# Dressing a nanobody for an acidic patch with a greasy edge

The target is a DUF4440 domain-containing protein from Actinomycetota, and the binder is a nanobody, a single antibody domain that reaches its target mainly through three loops, CDR1, CDR2 and CDR3. Residues are numbered sequentially along each chain, not by an antibody scheme.

Target sequence: MDATAGIHEGNEKFKRAVREADSATPPSLYTRDGKILPPNADAVSGSDSIADFWESFFELGITEARPVTQEVIPMGEYALEVGEFSVFSKDDLVDRGKIMVLWKKEDGVWKMHRDTWNSSVPLPEP

Starting nanobody: QVQLQESGGGLVQAGGSLRLSCAASGQDSDISVYGWFRQAPGKEREFVALIIRSGKYTYYADSVQGRFTISRDNAETTVYLQMNSLKPEDTAVYYCAAAPNYRRMITGNADYWGQGTQVTVSS

This is the structural model for those sequences.
Amino acid sequence: MDATAGIHEGNEKFKRAVREADSATPPSLYTRDGKILPPNADAVSGSDSIADFWESFFELGITEARPVTQEVIPMGEYALEVGEFSVFSKDDLVDRGKIMVLWKKEDGVWKMHRDTWNSSVPLPEP
Amino acid sequence: QVQLQESGGGLVQAGGSLRLSCAASGQDSDISVYGWFRQAPGKEREFVALIIRSGKYTYYADSVQGRFTISRDNAETTVYLQMNSLKPEDTAVYYCAAAPNYRRMITGNADYWGQGTQVTVSS
């Protein structure tokens, strides 16, 4: 499976996990030594910690995530995804921003190796 | 439906500490976040802190970061605000709030509000 198709499949699995509030599946979408690099927080690694991270994300009231891939740059066993995201709590748009995710083919499956994003929503004025 | 009742307010000297409690009763499965706001005389109500249902994630306004700690008991019935190193500028009515998501909380669009408890910090 080429990188673009593999990234699409991985993103669809992630979207489903968010809709179902499933914190158990997301660790399998990352490589064995994969990391989440979230804004305003320390990096997250390890299956249990990755599950805990996404469970906390769902507990913020998020019920839907919509990643939109804009660019895929294949680099052999790696591929760089650049795109945008939006996240919703039912009908409320809660956040939107940009993603940059390094994907790696691990055991024939494209998985997230370094997963980072940041918001495009300005901070409130003091 | 959720009902919120604050307690623990009072008069304290600058540099002192105070612990506020917010008793939550009733149910609303859409509520994911609890938090505190405050309103000083003549000012708009401002966000202070939030905590998610599990207690694993908290977030604070810059003005209270490092001095205030939000927590909740494992029985899921009480949310606390521990206020340390209090300043006269912390004088306000403090409100407990409950919201379906963190954006609703930090923007002051919570679904449920308590009646408030007065905190007065004297110099």

The site poses a mixed chemical problem. One helix of the target presents the acids D52, E55 and E59, with S56 and the greasy L60 among them. Next to it lie the loop residues G61 and I62, and strands carrying S89, D92, L93, V94 and D95, with the basic K90 close by. A binder must satisfy several negative charges while also covering leucine and valine, and a side chain that suits one need may fail the other.

Structures and outcomes alike are computed, not measured: each change in binding reflects how favorably a structure prediction model rated that variant's interface.

## P100I with Y102D

Consider P100I and Y102D, made together in CDR3, which were predicted to worsen binding. The best design so far, here the starting nanobody, kept its place. The model could not settle on a docked arrangement before or after the edits, so no contact explains the result. Y102D did swap a large aromatic side chain for a small acid, a doubtful choice near so many target acids, but the two edits were not separated.

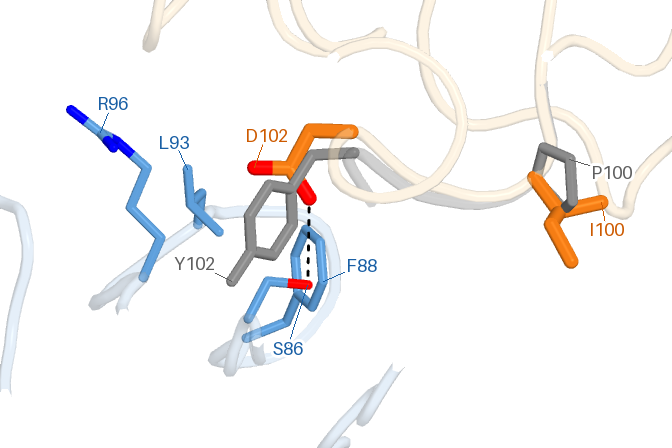
P100I and Y102D, with the old side chains gray, the new ones orange and target residues S86, F88, L93 and R96 blue; the old binder is laid onto the new pose. The close-ups each come from a single predicted structure, whose polar contacts are dashed; the text goes by what most predictions agree on, which may be fewer bonds.

## M105L

Effect on affinity of M105L, also in CDR3: predicted to be beneficial. The edit was carried forward. L105 made no lasting contact with the target, and the earlier pose was too uncertain to compare. Both side chains are greasy and similar in size, so any benefit was probably indirect, and the contacts do not show how it arose.

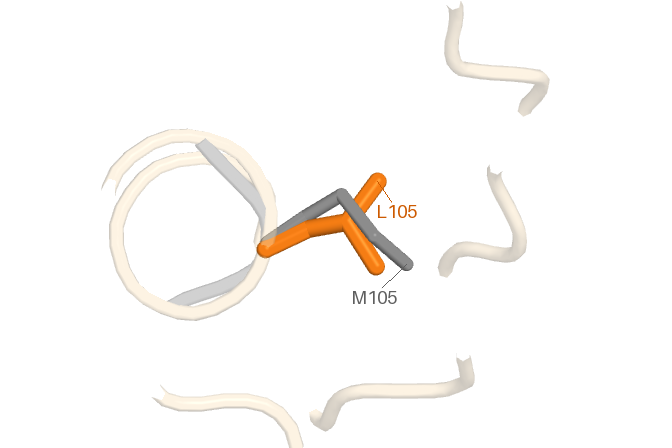
M105L, old side chain gray and new one orange, with no target residue close enough to be drawn.

## S54K

Grafting S54K onto the best design so far was expected to loosen its grip on the target by a wide margin, so S54 stayed. In CDR2, S54 had hydrogen-bonded to the target's E59. With lysine there, the model no longer found a trustworthy docked arrangement. Lysine's positive charge might seem ideal beside an acid, so charge alone did not decide the matter; perhaps the longer side chain was too bulky where a small one had fitted.

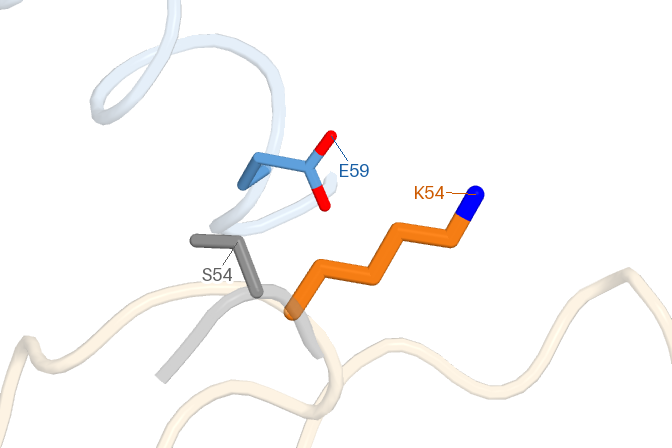
S54K in CDR2, shown with target residue E59.

## S32G

It was S32G, in CDR1, that was evaluated next, and the resulting mutant was predicted to be a much looser binder than the best design so far. It was set aside. S32 had made only light contact with the target's E59, L60 and G61, yet the predicted docking became unreliable with glycine. Glycine removes the whole side chain and gives the backbone more freedom, which may have unsettled the loop.

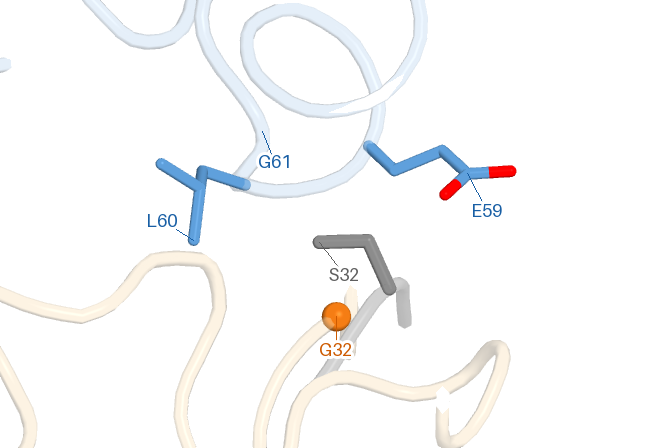
S32G in CDR1, shown with target residues E59, L60 and G61.

## S32A

Consider S32A at the same position, which was also predicted to worsen binding, though less severely than glycine had. S32 was kept. Again the light contacts with E59, L60 and G61 gave way to an uncertain pose. Alanine keeps a small side chain but lacks serine's hydroxyl, so losing that polar group may have contributed to both results.

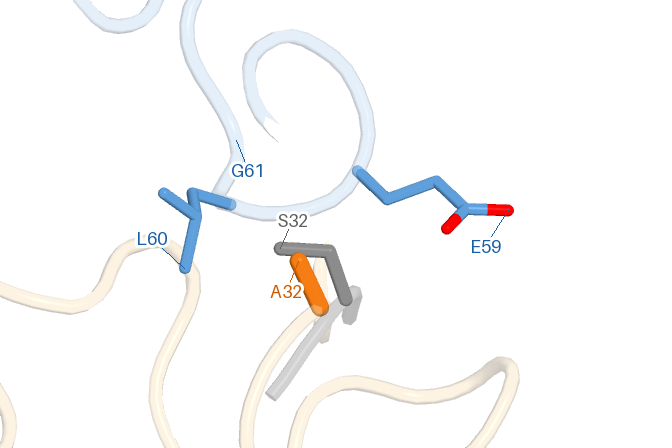
S32A in CDR1, shown with target residues E59, L60 and G61.

## R103K

Effect on affinity of R103K, in CDR3: none expected. The best design so far was unchanged. R103 had lain against the target's V94, and K103 did the same. Both side chains are long and positively charged, with a carbon chain that can rest on a greasy valine, so the exchange probably altered little that mattered.

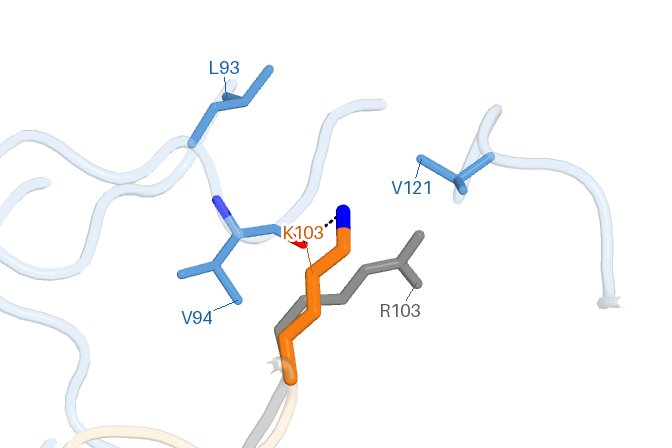
R103K in CDR3, shown with target residues L93, V94 and V121.

## Y57R

Grafting Y57R onto the best design so far was predicted to loosen its grip on the target, and the edit was not kept. In CDR2, Y57 had covered the target's L60, whereas the arginine mutant had no dependable pose. Arginine brings charge but gives up the aromatic ring, and that ring was probably the better partner for a leucine.

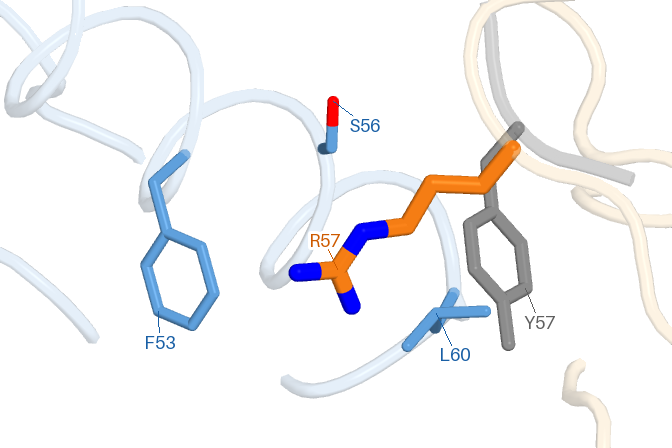
Y57R in CDR2, shown with target residues F53, S56 and L60.

## V33L with R103K

It was V33L in CDR1, together with R103K in CDR3, that was evaluated next, and the resulting mutant was predicted to be a tighter binder than the best design so far. Both edits were carried forward.

V33 had rested on the target's L60; L33 touched L60 and E59 more lightly. K103 still lay against V94 and now hydrogen-bonded to the backbone of L93. Elsewhere, the binder's S32 gained a hydrogen bond to the backbone of E59. R103K had made no difference alone, which hints that V33L mattered, but V33L was never tried by itself, so the gain may belong to the pair.

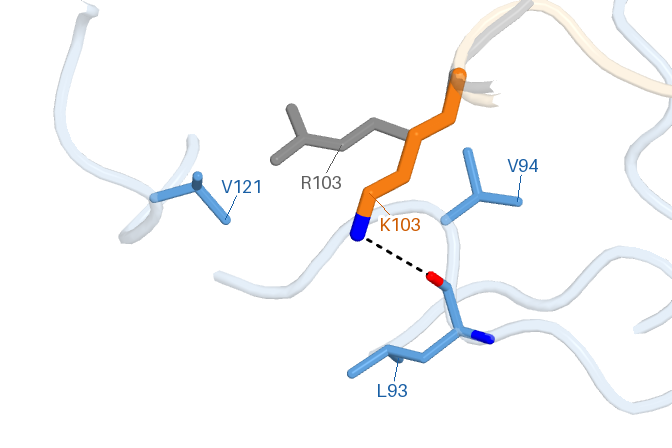
The R103K side of the V33L and R103K mutant, shown with target residues L93, V94 and V121.

## I52T

Consider I52T, in CDR2, which was predicted to improve binding by a wide margin. The edit was carried forward. I52 had packed against the target's S56, E59 and L60. T52 still lay against E59 but also hydrogen-bonded to it, something isoleucine's side chain cannot do with an acid.

The neighborhood rearranged too. The binder's Y57 left L60, packed on D52 and hydrogen-bonded to D52 and E55. In exchange, S32 lost its hydrogen bond to the backbone of E59, and S54 lost one made to E59 by its own backbone. A polar side chain facing an acid is the likeliest reason for the gain, with Y57's new partners perhaps adding to it.

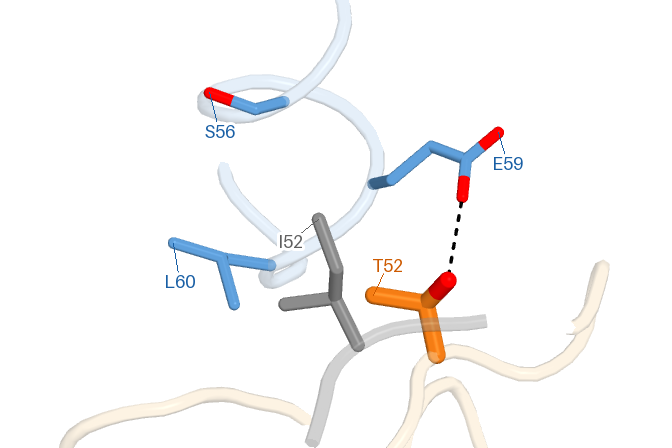
I52T in CDR2, shown with target residues S56, E59 and L60.

## S32A, on the current design

Effect on affinity of S32A, now made in the changed background: none expected. S32 stayed, as the mutant offered no advantage. Before and after, the residue only grazed the target's E59 and G61. The same edit had looked harmful earlier, so its cost depended on the rest of the binder. Here the serine hydroxyl was making no hydrogen bond to the target, so there was probably little to lose.

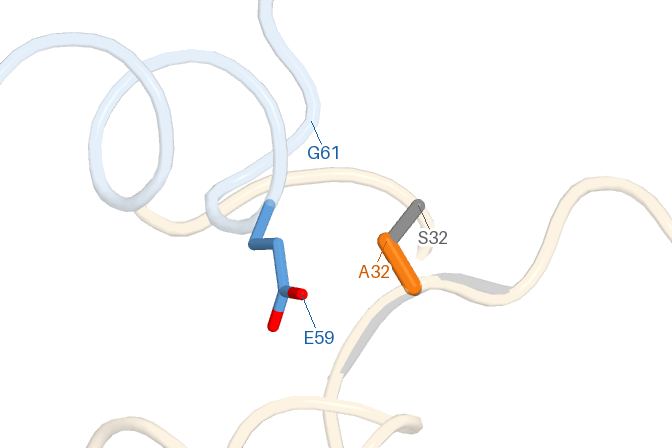
S32A in the changed background, shown with target residues E59 and G61.

## S29D

Grafting S29D onto the best design so far was predicted to leave its grip on the target unchanged, and S29 was retained. This CDR1 position had no lasting contact with the target as serine or as aspartate. The new negative charge apparently found neither a partner to reward it nor an acid close enough to punish it.

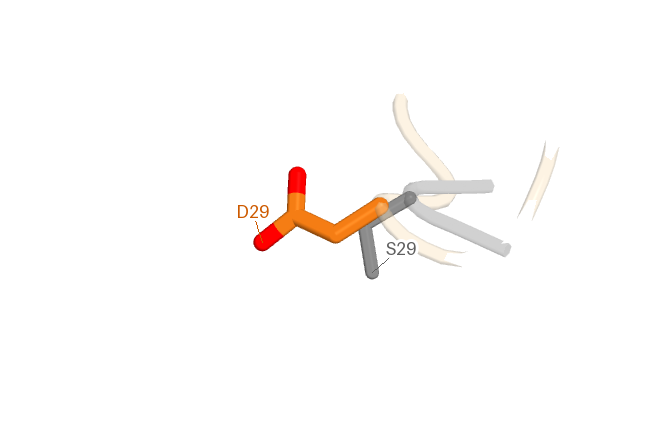
S29D in CDR1, with no target residue close enough to be drawn.

## Y102S

It was Y102S, in CDR3, that was evaluated next, and the resulting mutant was predicted to be a looser binder than the best design so far. Y102 was kept. Tyrosine and serine showed the same kinds of contact: a hydrogen bond between the binder's backbone and that of the target's L60, plus packing on L60. The contacts therefore do not explain the loss directly. Serine is much smaller and lacks the ring, so it probably covered less of the leucine.

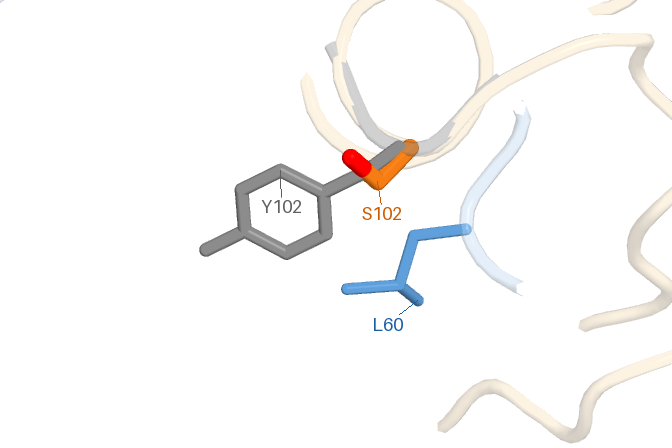
Y102S in CDR3, shown with target residue L60.

## K56S

Consider K56S, in CDR2, which was predicted to worsen binding severely. The edit was dropped. K56 had formed a salt bridge with the target's E55. The binder's new serine hydrogen-bonded to E59 instead, while T52 lost its own hydrogen bond to that acid. Y57 returned to L60, giving up its packing on D52 and its hydrogen bond there. Removing a positive charge from among several acids is the simplest explanation, and one new hydrogen bond did not make up for it.

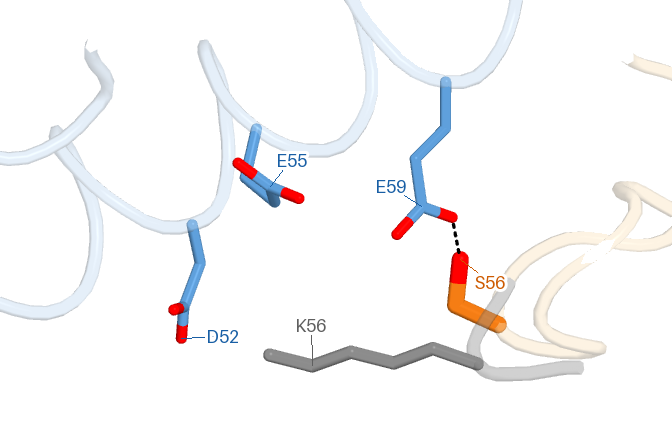
K56S in CDR2, shown with target residues D52, E55 and E59.

## T52S with K56R

Effect on affinity of T52S and K56R, made together in CDR2: predicted to be strongly detrimental. Neither edit was kept. S52 preserved the hydrogen bond to the target's E59 but not the packing. R56 looked better on paper, with salt bridges to E55 and E59 and packing on E59. Yet Y57 lost its packing on D52 and its hydrogen bonds to D52 and E55. Losing that tyrosine's contacts may have outweighed the added charge pairing, though the pair cannot show which edit was responsible.

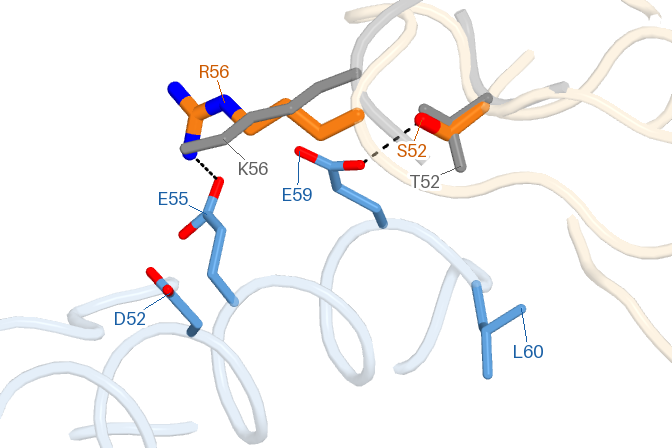
T52S and K56R in CDR2, shown with target residues D52, E55, E59 and L60.

## L50M

Grafting L50M onto the best design so far was expected to improve its grip on the target, and the edit was carried forward. In CDR2, leucine and methionine alike only brushed the target's L60, and K103 lost its hydrogen bond to the backbone of L93. The listed contacts do not account for the gain. Methionine's more flexible side chain may have settled better, but that is only a guess.

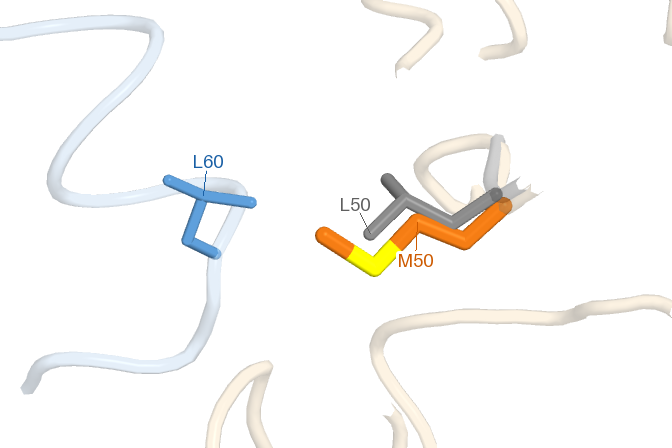
L50M in CDR2, shown with target residue L60.

## The best design overall

The L50M mutant finished as the best design. It carries M105L, V33L, R103K, I52T and L50M, and it was predicted to bind far better than the starting nanobody, with a docked arrangement the model now held with confidence.

Final nanobody: QVQLQESGGGLVQAGGSLRLSCAASGQDSDISLYGWFRQAPGKEREFVAMITRSGKYTYYADSVQGRFTISRDNAETTVYLQMNSLKPEDTAVYYCAAAPNYKRLITGNADYWGQGTQVTVSS

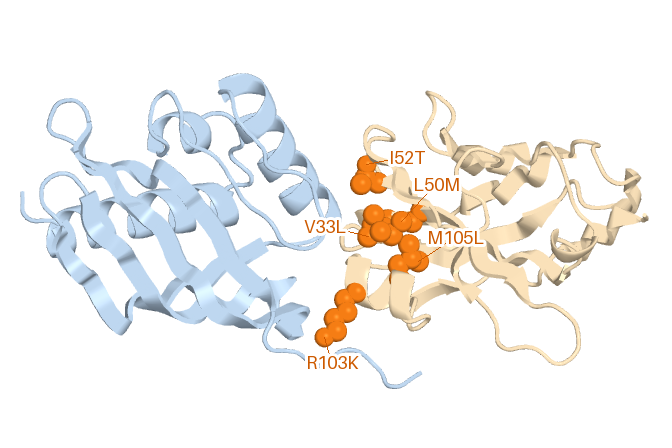
The whole final complex, target pale blue and binder pale orange, with the side chains that differ from the start as orange spheres.

## What this target wants from a binder

The predictions favor a CDR2 that meets the acidic helix with a mixture of polar, positive and aromatic side chains. In the final model, T52 and S54 hydrogen-bond to the target's E59, K56 forms salt bridges with D52 and E55, and Y57 hydrogen-bonds to those same two acids while packing along the helix. Position 52 favors a small polar side chain over a greasy one, with threonine the best supported. Position 54 favors serine over lysine. Position 56 needs a positive charge; lysine is the safe choice, since arginine was tried only alongside T52S. Position 57 favors tyrosine over arginine.

The greasy edge needs cover. L33, Y59 and Y102 pack on L60, and Y102 also reaches V94. Position 102 favors a large aromatic side chain over serine. At 103, either lysine or arginine can lie against V94. At the rim, D30 pairs with K90, R104 with D92, and N101 hydrogen-bonds to S89; these contacts fit the local chemistry but were never tested by edits.

What to avoid is adding positive charge wherever an acid is near: S54K and Y57R both fared badly. It also seems unwise to disturb Y57's hold on D52 and E55, which weakened in both failed mutants at position 56. Finally, background matters. S32A looked harmful in one design and harmless in a later one, so a verdict on a lightly touching residue should be checked again once its neighbors change.